Mutating an antibody Fv against an HNHc domain containing protein

The starting design is an antibody Fv modelled against a mostly helical surface of an HNHc domain containing protein. All structures and binding outcomes here come from computation, and none has been measured.

Target sequence: MRKREKEYLSKVADIGCIICYRLGYAGTPAEIHHIRGLGLGMGVRNSHDNVIPLCPEHHRGTSAGYHGMGRKAWEKKHETTEQQLLEQVKEMLNDEEIESS

Starting design: VH: QVQLLESGGKLVKPGGSLRLSCAASGFTFSYREMIWIRQAPGKGLEWISYISPDGERIIYADSLMGRFTISRDNAKNSLYLQMNSLRTEDTAVYYCARNRFGGSRSRGTQGGFAHWGQGTLVTVSS VL: DIVMTQSPLSLPVTPGEPASISCRSSQSLLNSNGYNRLEWYLQKPGQSPQLLIYLASYRASGVPDRFSGSGSGTDFTLKISRVEAEDAGVYYCMQDLQFPLTFGGGTKVEIK

Backbone model:
Amino acid sequence: MRKREKEYLSKVADIGCIICYRLGYAGTPAEIHHIRGLGLGMGVRNSHDNVIPLCPEHHRGTSAGYHGMGRKAWEKKHETTEQQLLEQVKEMLNDEEIESS
Amino acid sequence: QVQLLESGGKLVKPGGSLRLSCAASGFTFSYREMIWIRQAPGKGLEWISYISPDGERIIYADSLMGRFTISRDNAKNSLYLQMNSLRTEDTAVYYCARNRFGGSRSRGTQGGFAHWGQGTLVTVSS
Amino acid sequence: DIVMTQSPLSLPVTPGEPASISCRSSQSLLNSNGYNRLEWYLQKPGQSPQLLIYLASYRASGVPDRFSGSGSGTDFTLKISRVEAEDAGVYYCMQDLQFPLTFGGGTKVEIK
């Protein structure tokens, strides 16, 4: 994996779980989730920009997790989409660079 | 560019009510948590309330004693503070603020408030 | 509640000279990830507060490098290496480790 790609994934992970953040709990430790709902298919596994951070509960949990519920039920429960969450992550990372420089 | 604009501050009598607004632009309002901070004339800064991006988690300073209500309308990019049973000690400039995103994995809030409105003055006097 | 205590309360400074402001917290501000949850703000006369330093030691965007933050745990310092006229105002420290968020009482920096 390229240095730039490792740095991007690290920045995404540093956000913490994006679902927890929306609920008011900033900084919950997160795993990297590769977006499936962009229509990119299985051949786009190298796109490191198409990732969002989810804690184990919201990523893999049975009652609130993406893999536990499936995408459609998960998006309904959390009242958002993978695409919207990706856009939020990217906007927040852009704000951090401006505010930190 | 990020802009926050408070409005609604005016002179009110003790026991009265007032609603403050904060109009947000230059960012996606629904993505960000918001706060109110106040400053009495000649005094320091006091945090008074917090609201999560989805509006479900709300926290107040104990000094408000249940008299104020924070809310948001994400469709209108607006934050509100409903103030009831106003007292002379509520006289202050009221600021809305947005946290900078901190790259920390902590349980705390973000790393400070990089964006503040200009403030709106509330005067509570008989 | 975490009590934030600043000193001095007032700091007259000659232009071009250094200035140093202390902030102490009633408990450690170090979070589980090793960051000190301490910010510094400057409020110039007639203006809204502006963020200078976040997480104890990182300068916010657009803040000159004459400003530096240091310290850890309960003892924090803001330094201005060479004070300029535009640095006059009230400096506040704030902790955001836990609710309620709390500010120091302020340090008024005056240019002599």

Residues are numbered sequentially along each chain, not by an antibody scheme. The heavy chain makes nearly all the contacts. In CDR-H1, T28 hydrogen bonds to target E91, Y31 lies against target Q88 and E91, R32 forms a salt bridge with target D95, and E33 rests on target Y21. In CDR-H2, P53, D54 and R57 follow target Y21 through Y25, where a helix runs into a loop. In CDR-H3, R98 also pairs with target D95, and F101 sits on target I15 and M92. Light-chain S61 hydrogen bonds to the backbone of target I98.

Heavy-chain S106G is predicted to impair binding severely. The serine, in CDR-H3, only grazes target G27, yet the variant has no reliable pose. Glycine may make the loop more flexible, but the contacts do not explain so large a loss. The starting sequence remains the working design.

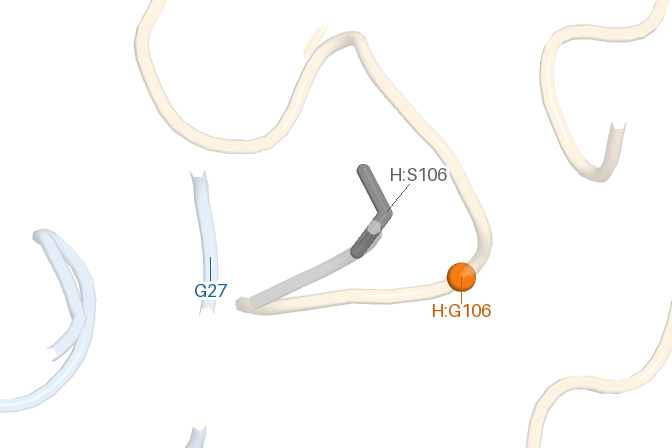
Heavy-chain S106G is shown near target G27, with the old side chain in gray, the new one in orange and target residues in blue. Dashes in these pictures mark polar contacts in a single prediction; the description keeps to bonds found in a majority of the models.

Heavy-chain Y31V+R57H+A114T is expected to be a weaker binder than the working design. Y31 has a backbone hydrogen bond to target Q88 as well as its packing, while R57 hydrogen bonds to the backbone of target G24 and lies along G24 and Y25. A114, in CDR-H3, has no lasting contact. The variant cannot be placed with confidence. Valine and histidine may be too short to replace what is removed, though their effects cannot be separated.

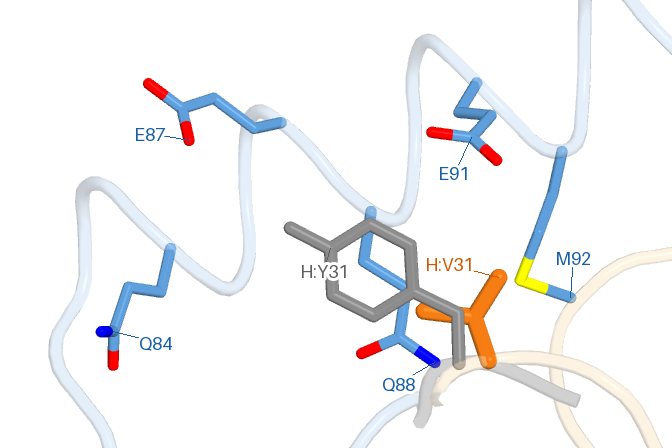
Heavy-chain Y31V is overlaid on the working design's pose beside target Q84, E87, Q88, E91 and M92.

With heavy-chain Y50M+R98S+R107L, predicted affinity is much lower. Y50 only brushes target G24 and R107 has no steady partner, but R98 forms a salt bridge with target D95 that serine cannot make. No dependable pose emerges. Losing positive charge beside an acidic helix is a plausible cause, although the other mutations may contribute.

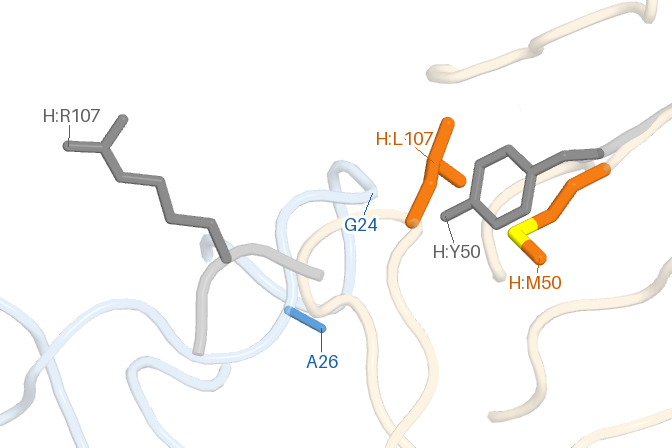
Heavy-chain R107L and Y50M are overlaid on the working design's pose, with target G24 and A26.

Heavy-chain Y31F+A114D is predicted to destabilize the complex greatly. Phenylalanine keeps the ring that lies on target Q88 and E91 and drops only the hydroxyl, while aspartate adds charge at a position with no steady target contact. That charge might disturb the base of CDR-H3 or be repelled by the acidic target surface, but the variant gives no trustworthy pose in which to check.

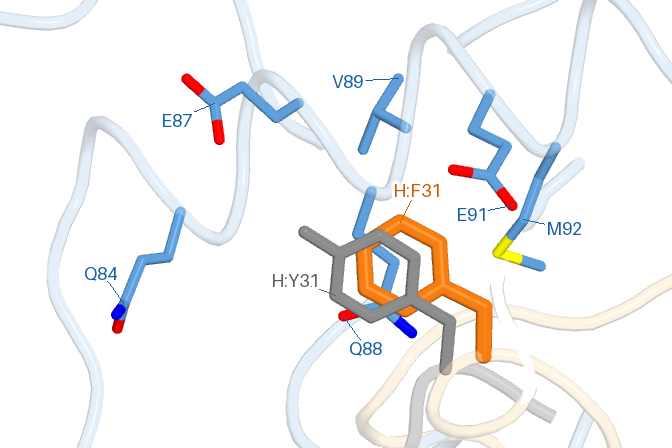
Heavy-chain Y31F is overlaid on the working design's pose beside target Q84, E87, Q88, V89, E91 and M92.

The variant with heavy-chain Y31H+R57L is predicted to bind far worse. Its placement is uncertain, so only the old contacts offer clues. Histidine presents a smaller, more polar ring to target Q88 and E91, and a leucine side chain cannot hydrogen bond to the backbone of target G24. Either change could account for the loss.

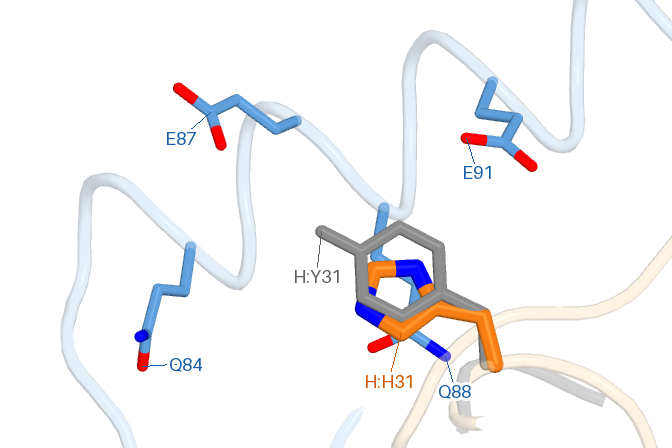
Heavy-chain Y31H is overlaid on the working design's pose beside target Q84, E87, Q88 and E91.

For heavy-chain Y31N alone, predicted affinity is much lower, and no convincing pose is found. The backbone hydrogen bond to target Q88 does not in principle require tyrosine, so the likelier loss is the ring. Glutamine and glutamate have nonpolar stems that a broad aromatic face can cover, and the small, polar asparagine probably cannot do this for target Q88 and E91.

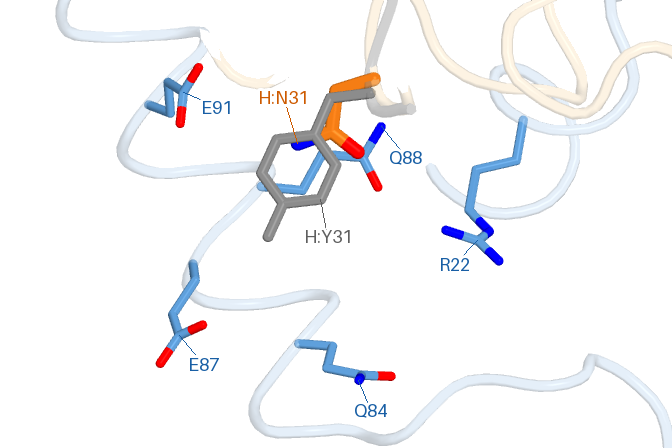
Heavy-chain Y31N is overlaid on the working design's pose, with target R22, Q84, E87, Q88 and E91.

Heavy-chain Y31F+G103I is predicted to improve binding, and both mutations enter the working design. F31 keeps the backbone hydrogen bond to target Q88, and its packing extends from Q88 and E91 to Q84 and E87 on the same helix. In CDR-H3, G103 grazed target E96, whereas I103 has no steady contact and might act by restricting the loop's shape. Neither mutation can take the credit alone. Since Y31F fared badly alongside A114D, the accompanying mutation evidently matters.

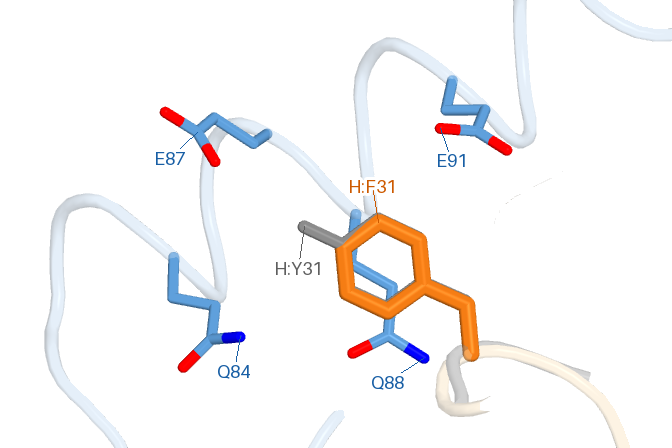
Heavy-chain Y31F is shown with target Q84, E87, Q88 and E91.

Heavy-chain R57E is expected to be a much weaker binder than the new working design. Arginine lies along target G24 and Y25 and hydrogen bonds to the G24 backbone, while the glutamate variant has no reliable pose. Glutamate is shorter, oppositely charged and unable to donate a hydrogen bond to a backbone carbonyl, which suggests that this target loop favors a long donor side chain.

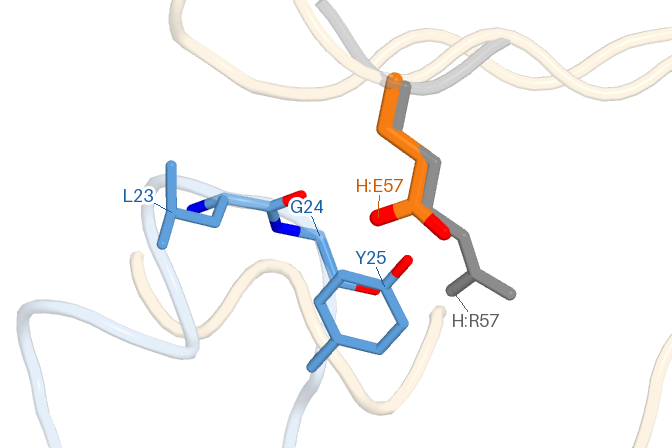
Heavy-chain R57E is overlaid on the working design's pose beside target L23, G24 and Y25.

Heavy-chain D54T is predicted to stabilize the complex greatly and is carried forward. Aspartate had a backbone-to-backbone hydrogen bond with target R22 and leaned on target L23. Threonine keeps that bond, adds one from its side chain to the R22 backbone, and packs against R22. Carbonyls at the end of a helix often lack partners, so a hydroxyl donor probably suits this spot better than a carboxylate. The pose also shifts: heavy-chain E33 regains its packing on target Y21, and heavy-chain R100 loses a salt bridge with target E99.

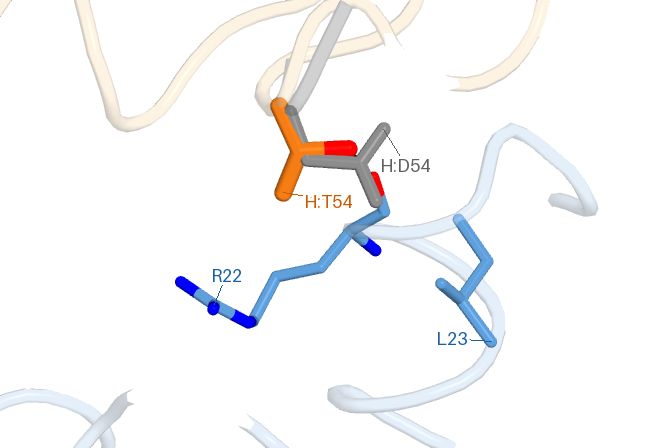
Heavy-chain D54T is shown with target R22 and L23.

Heavy-chain F27M+R100T with light-chain Y58N leaves predicted affinity about the same, and the mutations are not kept. Heavy-chain position 27 only skims target E91 with either side chain, and light-chain position 58 loses a marginal contact with target S100. Heavy-chain R100T gives up both packing and a salt bridge with target E96. That pairing appears dispensable here, unless the other mutations compensate.

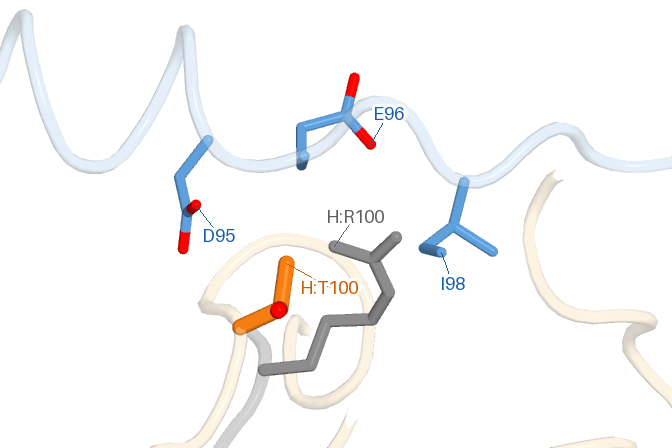
Heavy-chain R100T is shown with target D95, E96 and I98.

With heavy-chain F31D, the design is predicted to bind far worse. The phenylalanine covers target E87, Q88 and E91, and the variant cannot be placed reliably. Aspartate removes the ring and would put a negative charge next to those glutamates, so lost packing and repulsion probably both contribute.

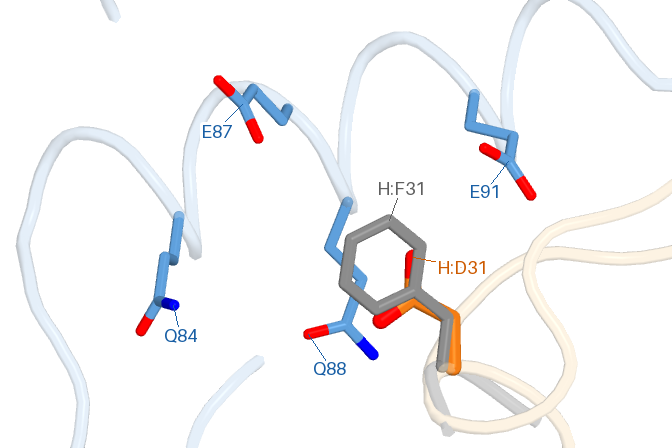
Heavy-chain F31D is overlaid on the working design's pose beside target Q84, E87, Q88 and E91.

Heavy-chain Y50R+R57Y is predicted to impair binding sharply. In the working design, Y50 rests on target G24, while R57 hydrogen bonds to the G24 backbone and lies against G24 and Y25. The swap preserves the composition and charge of CDR-H2 but yields no dependable pose. The target loop therefore seems to need particular groups in particular places, beyond a positive charge nearby.

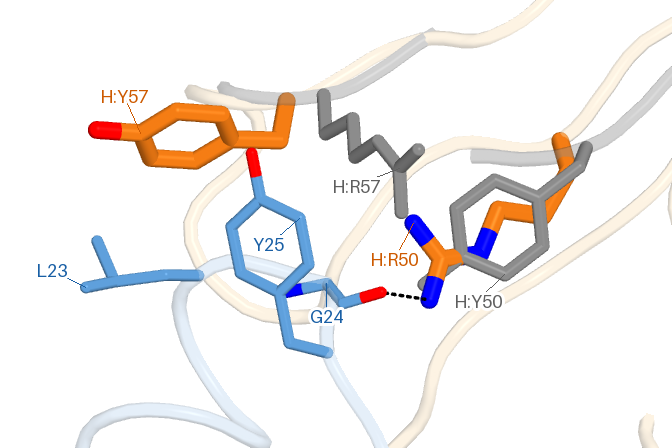
Heavy-chain R57Y and Y50R are shown with target L23, G24 and Y25.

Light-chain S57V is predicted to leave binding essentially unchanged and is not kept. The serine, in CDR-L2, just reaches target S100, and valine makes no steady contact. This fits a peripheral position that contributes little.

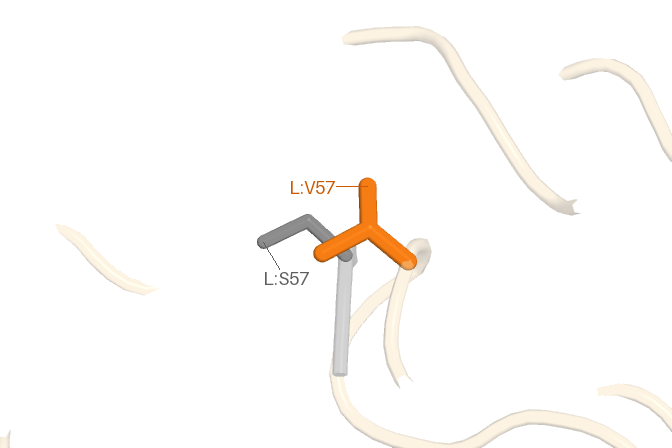
Light-chain S57V is shown with no target residue close enough to be drawn.

For heavy-chain R100K+G102R+S106G, predicted affinity is higher, and the variant becomes the working design. R100 engaged target E96, whereas K100 forms salt bridges with both E96 and E99 and packs against D95 and E99. R102 turns glycine's glancing contact with target E96 into a salt bridge. G106 lightly touches target E7, S10, K11 and D14, where serine grazed only D14. The pose shifts, and heavy-chain F101 gains packing on target D14 and L93 and a backbone hydrogen bond to D95. Better charge matching with the acidic helix is a reasonable explanation, but no mutation is isolated. S106G, predicted to be very damaging alone in the starting design, is accommodated in this altered loop.

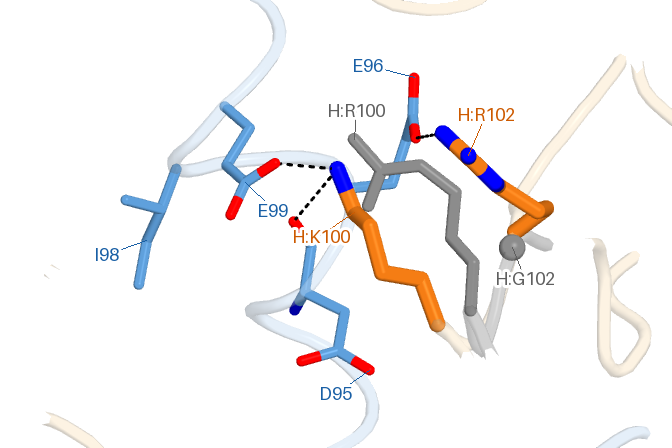
Heavy-chain R100K and G102R are shown with target D95, E96, I98 and E99.

Heavy-chain E33L+R102L+I103L is predicted to destabilize the complex severely. E33 had packing and a backbone hydrogen bond with target Y21, which L33 hardly reaches. L102 loses the salt bridge with target E96. I103 by now lies against target K11 and L93, and L103 retains only L93. As the pose shifts, heavy-chain K100 loses its packing on target D95 and heavy-chain F101 its packing on target D14 and L93. A new hydrogen bond from heavy-chain Y50 to the target G24 backbone apparently cannot offset losses across both CDR-H1 and CDR-H3.

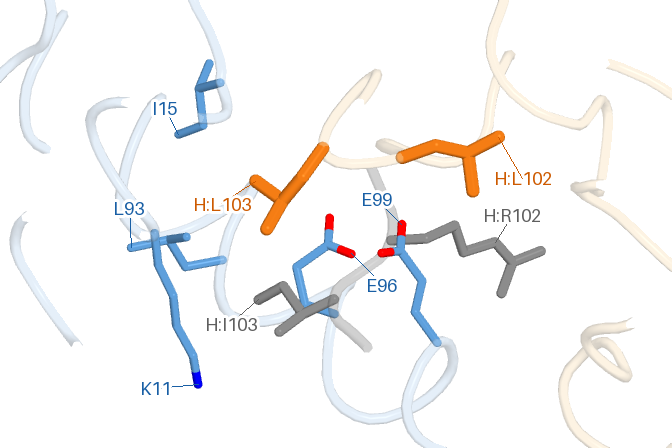
Heavy-chain I103L and R102L are shown with the earlier binder overlaid on the new pose, beside target K11, I15, L93, E96 and E99.

Heavy-chain T28P+T54E+R107Y is expected to be a far weaker binder. It has no reliable pose, and each mutation threatens a polar contact. Proline lacks the backbone NH and hydroxyl available to T28 for bonding with target E91. Glutamate cannot replace the T54 hydroxyl as a donor to the target R22 backbone. Tyrosine cannot keep the salt bridge that R107 now makes with target D14. Which loss matters most is unresolved.

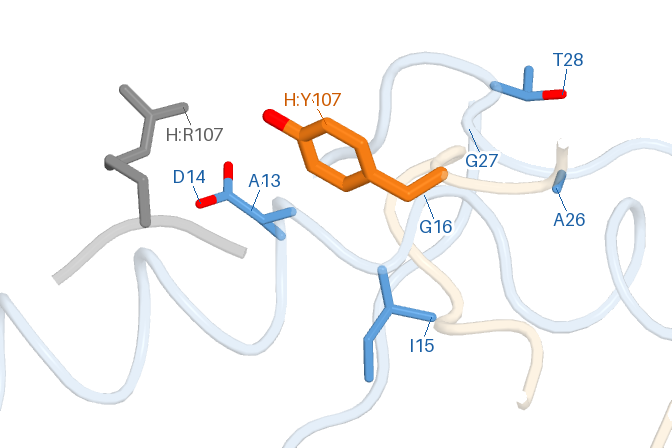
Heavy-chain R107Y is overlaid on the working design's pose near target A13, D14, I15, G16, A26, G27 and T28.

The best design overall carries heavy-chain Y31F+D54T+R100K+G102R+G103I+S106G and an unchanged light chain. It is predicted to bind far better than the starting design, and its interface is modelled with confidence.

Final design: VH: QVQLLESGGKLVKPGGSLRLSCAASGFTFSFREMIWIRQAPGKGLEWISYISPTGERIIYADSLMGRFTISRDNAKNSLYLQMNSLRTEDTAVYYCARNKFRISRGRGTQGGFAHWGQGTLVTVSS VL: DIVMTQSPLSLPVTPGEPASISCRSSQSLLNSNGYNRLEWYLQKPGQSPQLLIYLASYRASGVPDRFSGSGSGTDFTLKISRVEAEDAGVYYCMQDLQFPLTFGGGTKVEIK

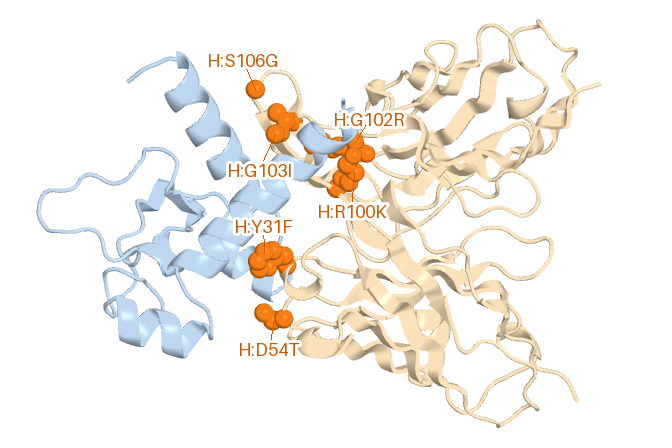
The whole final complex is shown with the target in pale blue, the binder in pale orange and side chains that differ from the start as orange spheres.

The predictions favor an interface carried by the heavy-chain loops. In CDR-H1, they favor an aromatic ring at position 31 over target E87, Q88 and E91, with T28 hydrogen bonding to target E91 and E33 against target Y21. In CDR-H2, they favor side chains that donate hydrogen bonds to the target backbone: threonine at 54 for target R22 and arginine at 57 for target G24, flanked by the packing of Y50 and P53. Among these, positions 31, 54 and 57 have the clearest support, because each is tested by a lone mutation.

Toward the target's acidic residues, the predictions favor positive side chains: heavy-chain R32 and R98 for target D95, K100 for target E96 and E99, R102 for target E96, and R107 for target D14. Between them, the hydrophobic heavy-chain F101 and I103 cover the patch around target I15, M92 and L93. These preferences rest on modelled contacts and combined mutations, so they are less certain, and position 100 can lose its charge in one variant with little predicted change.

The predictions disfavor small polar or acidic residues at heavy-chain 31, glutamate at heavy-chain 57, and combinations that remove the arginines at heavy-chain 57, 98, 102 or 107. The light-chain mutations tried show little predicted effect, and glycine at heavy-chain 106 appears acceptable only in a suitable context.